Client: A lysine stands out among the acidic side chains at this site on my target, an SGNH hydrolase-type esterase domain-containing protein from the PVC group. What does a nanobody need to bind there?

Target: MIGTNNAGSSPADDIAAGVEAIVAELRKRLPESDILLLGVFPRSEKPDATREKLQKVNARIAKLDGGKVHYLDIGKAFLQEDGTISKEIMPDFLHLSPKGYELWAEAIEPSLSKLVDEKS

Starting nanobody: QVQLAETGGGLVQPGGARTLSCAASESSSRIFLMGWYRQAPGKPRELVAEIYRYGTTRYGDSLKGRFTISRDNAANTVNLQMNNLAPEDTALYYCNALVYRRRTLERYWGQGTQVTVSS

A model of the two together, with the target as the first chain:
Amino acid sequence: MIGTNNAGSSPADDIAAGVEAIVAELRKRLPESDILLLGVFPRSEKPDATREKLQKVNARIAKLDGGKVHYLDIGKAFLQEDGTISKEIMPDFLHLSPKGYELWAEAIEPSLSKLVDEKS
Amino acid sequence: QVQLAETGGGLVQPGGARTLSCAASESSSRIFLMGWYRQAPGKPRELVAEIYRYGTTRYGDSLKGRFTISRDNAANTVNLQMNNLAPEDTALYYCNALVYRRRTLERYWGQGTQVTVSS
């Protein structure tokens, strides 16, 4: 889970380029591995400029989907219907609580199961 | 396009009970969560209950344990058991779901079913 810690201080292009570079290095070093690439999770209690920046990051890194790279954006799993994040899920509106990690695991499970089944 | 069909609304006496049901047109394997929101006249829409793919539940703060959500994955339905109903529970109740679409989760809404508790 990368990119979210720099969201308040870096341009969207710098964040996306960092993610692209990490994916490229993983592909180079581990060419037979599948990569589950998650869209950067929303932060902040309410919609704001940082969230718009992260949406731009996600629009760019989503293009990495293909071959061994499997993009998935589960960000809505952490949002209430009005776009807010509750403290139950992210107490500081940045880091997942234990409940938030359970939600994360549940949201990625179908993609992980599919990748594991295809290898077996 | 996912469709959600609510049933079970109607008029209820104070202290009474009612079960709402919602049927989804989408396979349960593609549905991350299903749940219920409600909106009383002049108030914002609020969470009533939601149930996740593997059975975890979440309830709105104002319900005080009176409501229970359950999910039947084989039938692609979610049920809301409402007990000890009071006039403040009068609202339009909306089914909703988060569904895996393409590379993201997307939220869908039913048209709503009215529950009216006479004072």

Consultant: Every structure and binding verdict here is computed, not measured. Numbering is sequential along each chain, with no antibody scheme. Each candidate is compared with its parent, the best design so far.

Client: Binder L98, in CDR3, rests against target K76. Is my colleague right that L98->F binds more poorly?

Consultant: Yes, it is predicted to bind far more poorly. No reliable pose emerges, so I can only infer that the ring is too bulky here.

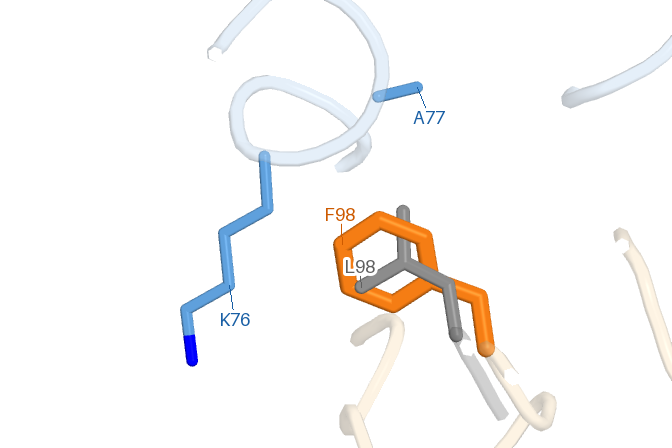
L98->F beside target K76 and A77, with the old side chain gray, the new one orange and target residues blue. Throughout, dashed lines are the polar contacts of just the one model drawn; the discussion ignores those that don't recur across predictions.

Client: In CDR3, Y100 touches target P110 and hydrogen-bonds to the backbone of target A107. My supervisor asks whether Y100->F makes a better binder.

Consultant: No, a poorer one is predicted, with no dependable pose. Phenylalanine lacks only the hydroxyl, so that hydrogen bond probably matters.

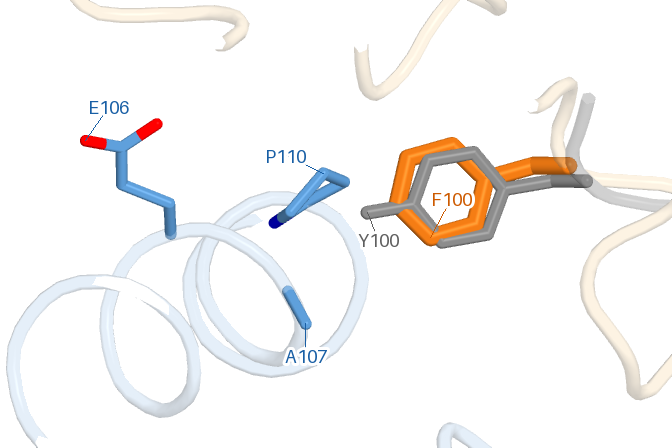
Y100->F near target E106, A107 and P110.

Client: T56, in CDR2, hydrogen-bonds to target E106. Predict the effect of T56->V on complex formation.

Consultant: It is predicted to be disfavoured, and the binder's placement is uncertain. Valine is similar in size but nonpolar, which may suit these charged surroundings less well.

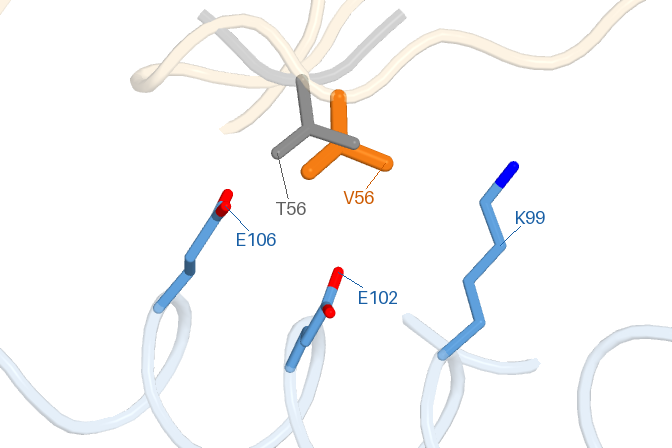
T56->V near target K99, E102 and E106.

Client: CDR3's T104 hydrogen-bonds to the backbone of target D73. Is T104->S likely to make the binder stickier?

Consultant: Yes, it is predicted to be stickier, and becomes the parent. Serine only grazes target L72 and D73. Binder Y54 gains a hydrogen bond to target E109, and binder E106 a salt bridge to target K76. Binder T56 loses its hydrogen bond, which thus seems dispensable, and binder R58 its salt bridge to target E88. Removing a methyl may let the loop settle differently.

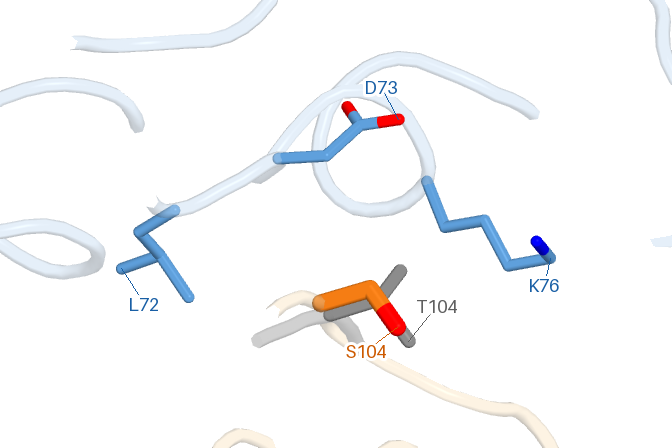
T104->S beside target L72, D73 and K76.

Client: Binder T56 now skims target K99 and E106. CDR3's L105 lies against target I74 and A77, pairing backbones with D73. Does T56->A with L105->N weaken binding, as my colleague thinks?

Consultant: Yes, greatly, in the prediction, and no convincing pose remains. Losing leucine's hydrophobic contact is a plausible cause, but this pair cannot apportion blame.

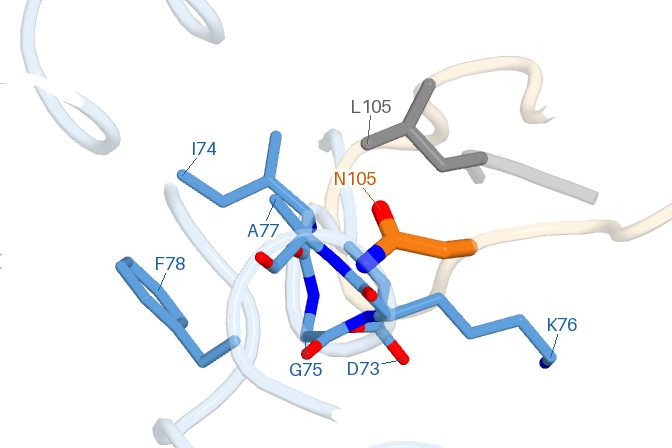
L105->N, overlaid on the parent's pose, near target D73, I74 and A77.

Client: CDR3's R103 contacts target Y71, salt-bridges to target D65 and pairs backbones with D73. Is the R103->Y version better?

Consultant: Yes, it is the better predicted binder and the new parent. Tyrosine keeps the backbone bond and lies against target D65 and Y71. Its ring may fit that surface well enough to outweigh the lost salt bridge.

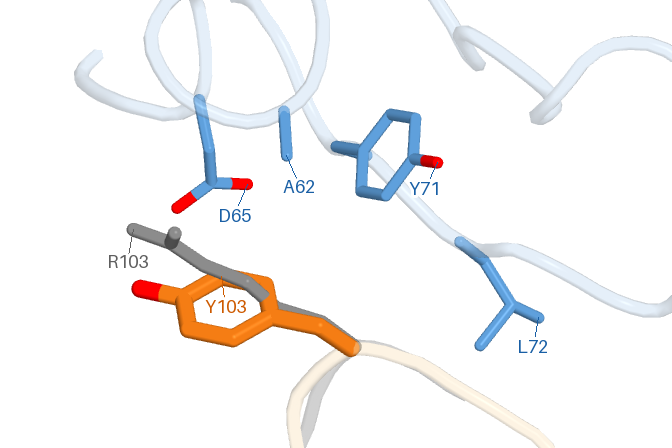
R103->Y near target D65, Y71 and L72.

Client: In CDR2, Y52 touches target L103, and Y54 touches target E106 and E109. What do Y52->K and Y54->L together do to complex formation?

Consultant: It is predicted to be favoured, so both mutations carry forward. Binder K52 salt-bridges to target E106, L54 makes no lasting contact, and neighbouring R53 gains a salt bridge to target E109. Binder Y100 loses some packing against target A107. Matching positive charges to the acidic helix probably helps, though neither mutation is isolated.

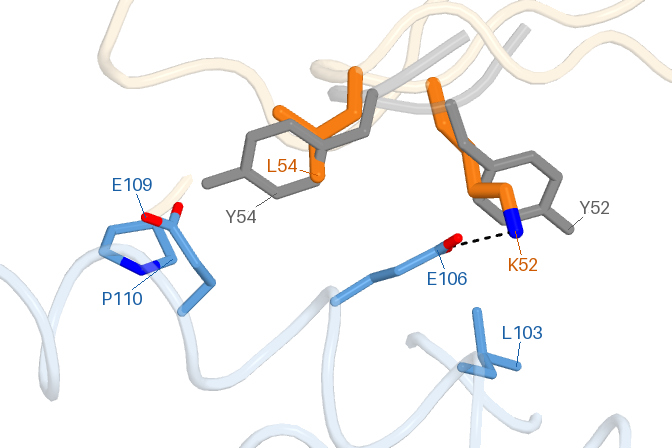
Y52->K and Y54->L near target L103, E106, E109 and P110.

Client: Binder L54 has no steady partner, and CDR3's R102 only brushes target D65 and Y71. Would L54->R with R102->Y be stickier?

Consultant: No, it is expected to be much less sticky. Binder R54 reaches target E109, but R53 loses its salt bridge there, and Y102 makes no stable contact. The adjacent arginines may compete, though either mutation could be responsible.

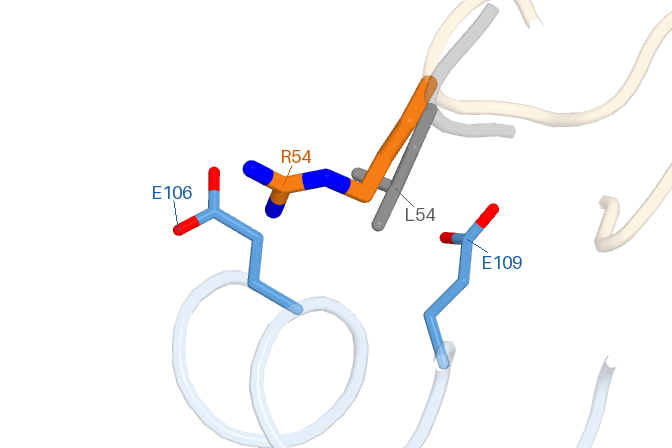
L54->R near target E106 and E109, with the parent overlaid on the candidate's pose.

Client: Binder R53 bridges to target E109 and touches P110, while binder Y103 lies against target D65 and Y71. My colleague suspects R53->A with Y103->R binds more poorly. Is that so?

Consultant: Yes, weaker binding is predicted. Alanine loses hold of the target, although binder R103 recovers its salt bridge to target D65. This fits the earlier preference for tyrosine, leaving alanine's share unknown.

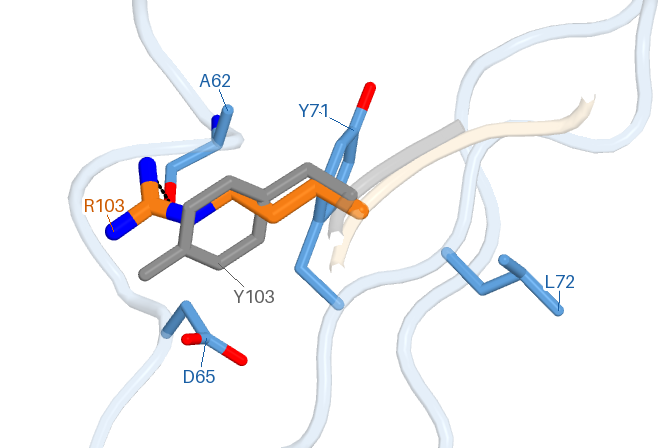
Y103->R near target D65, Y71 and L72.

Client: Binder L105 still sits against target I74 and A77. Does L105->W improve on the parent?

Consultant: No, it is a far poorer binder in the model, without a trustworthy pose. Tryptophan is hydrophobic too, but probably too large for this spot.

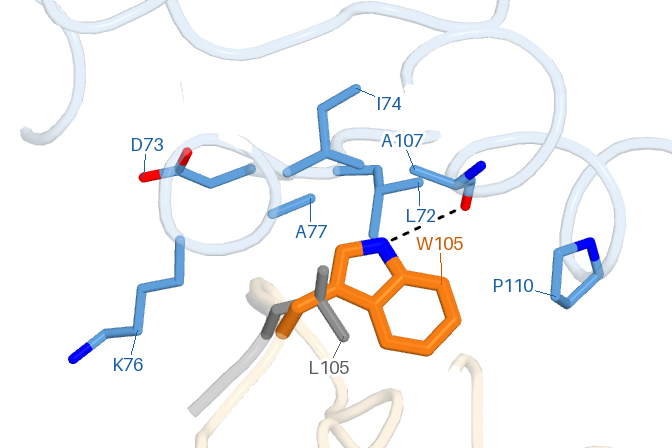
L105->W among target residues including D73, I74 and A77.

Client: What is the prediction for R102->Y alone, given that this binder arginine hardly reaches target D65 and Y71?

Consultant: Complex formation is predicted to be disfavoured. Tyrosine finds no steady partner, and binder Y100 loses contact with target L72, perhaps through a loop shift. The drop is smaller than with L54->R included, suggesting that mutation adds its own cost.

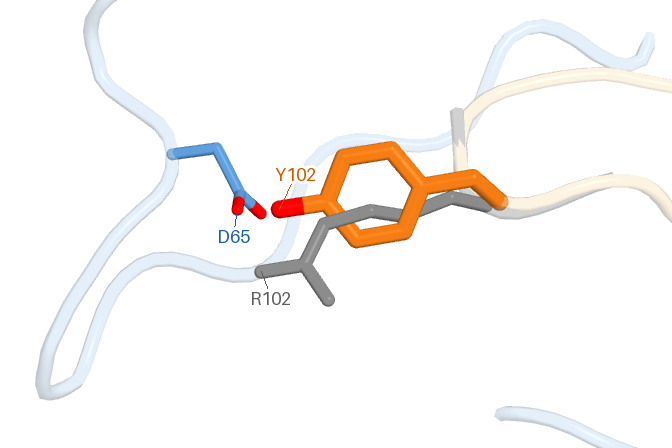
R102->Y near target D65.

Client: Is L105->Q, replacing the binder leucine against target I74 and A77, likely to be stickier?

Consultant: No, it is predicted to be far less sticky, with no settled pose. Alongside the asparagine and tryptophan candidates, this suggests the position needs both hydrophobicity and moderate size.

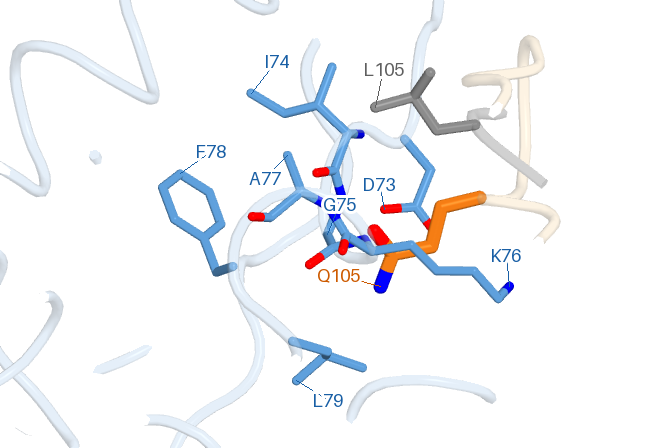
L105->Q, overlaid on the parent's pose, near target D73, I74 and A77.

Client: The binder's own E106, in CDR3, salt-bridges to target K76. Is it true that E106->R binds more poorly?

Consultant: Yes, predicted binding falls sharply, and no reliable complex emerges. Reversing the charge probably replaces attraction to that lysine with repulsion.

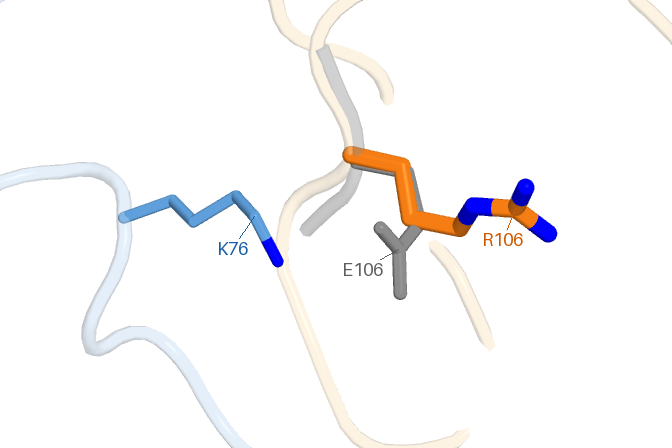
Binder E106->R, overlaid on the parent's pose, beside target K76.

Client: Binder K52 bridges to target E106, which binder T56 just grazes. My supervisor wants to know whether K52->Y with T56->L is better.

Consultant: No, it is computed to be much poorer. Binder Y52 touches target L103 in place of the salt bridge, and L56 skims target E102 and E106. Binder F32, in CDR1, loses contact with target L103. The missing charge pair may matter, but so may another nonpolar replacement for T56.

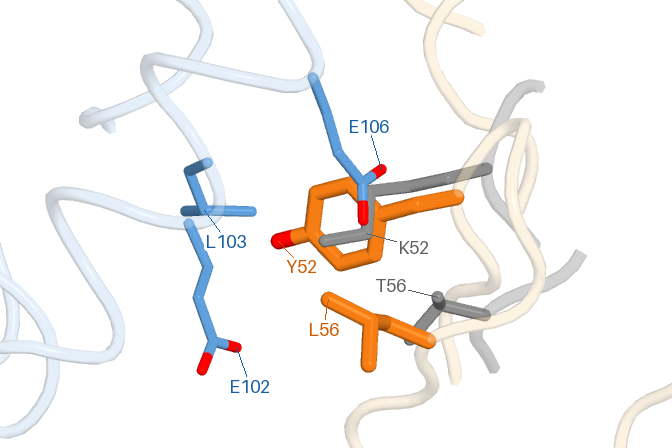
K52->Y and T56->L near target E102, L103 and E106.

Client: Binder Y100 contacts target L72 and P110 and bonds to the A107 backbone. How should Y100->D affect complex formation?

Consultant: It is predicted to be strongly disfavoured. Aspartate scarcely reaches target L72, P110 and S111, and binder K52, R53 and E106 all lose their salt bridges. The ring probably anchors the wider interface.

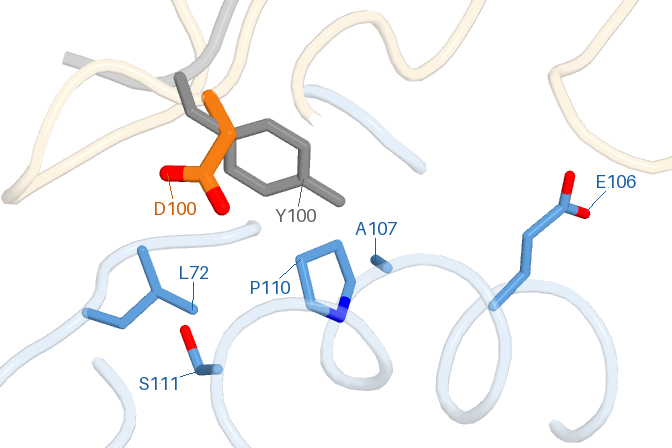
Y100->D near target L72, A107, P110 and S111.

Client: Binder L98 rests on target K76. Would L98->Y make it stickier?

Consultant: No, far less sticky, by prediction. Tyrosine contacts target A77 instead. Binder R53 loses contact with target P110, and binder R107 its hydrogen bond to the target L79 backbone. As with phenylalanine, the ring may be too bulky.

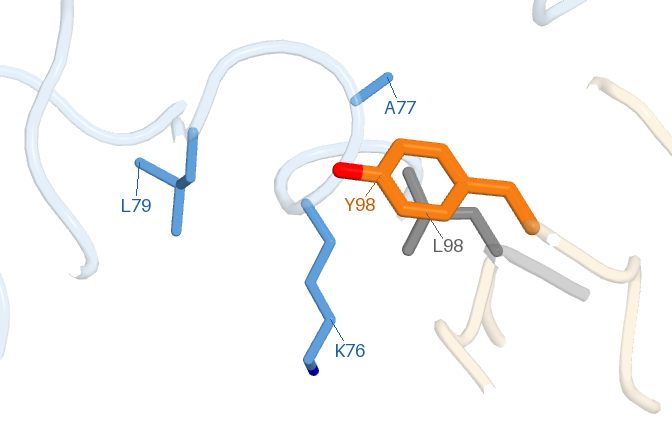
L98->Y near target K76, A77 and L79.

Client: Which design comes out best overall?

Consultant: The one carrying Y52->K, Y54->L, R103->Y and T104->S. It is predicted to bind far better than the start, with moderate confidence in its modelled interface.

Its sequence: QVQLAETGGGLVQPGGARTLSCAASESSSRIFLMGWYRQAPGKPRELVAEIKRLGTTRYGDSLKGRFTISRDNAANTVNLQMNNLAPEDTALYYCNALVYRRYSLERYWGQGTQVTVSS

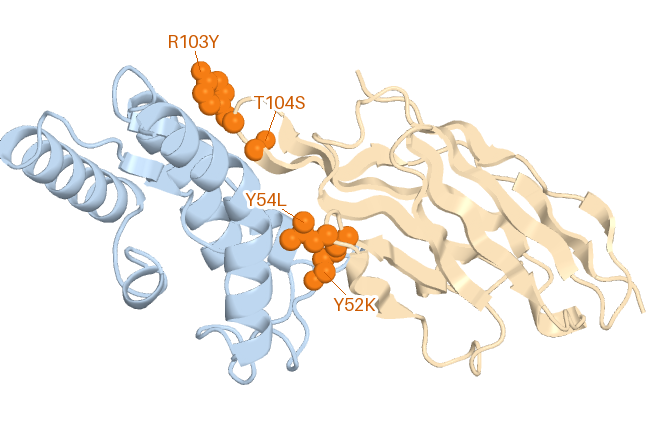
The whole final complex, with the target pale blue, the binder pale orange and side chains that differ from the start as orange spheres.

Client: So what does this target want from a binder?

Consultant: The predictions favour a CDR3 that pairs its backbone with target D73 through binder positions 103 and 105. They prefer tyrosine at 103 against target Y71, tyrosine at 100 for both ring and hydroxyl, leucines at 98 and 105, and serine over threonine at 104.

Around that core they favour complementary charges: binder K52 and R53 facing target E106 and E109, and binder E106 facing target K76. Binder F32 rests on the target's helices, and binder Y37, R107 and W109 on target E81, though no candidate tests those positions.

They argue against aromatic rings at binder 98, bulky or polar residues at 105, phenylalanine or aspartate at 100, and arginine at 106. Binder T56 and R102 also look worth keeping, despite their faint contacts.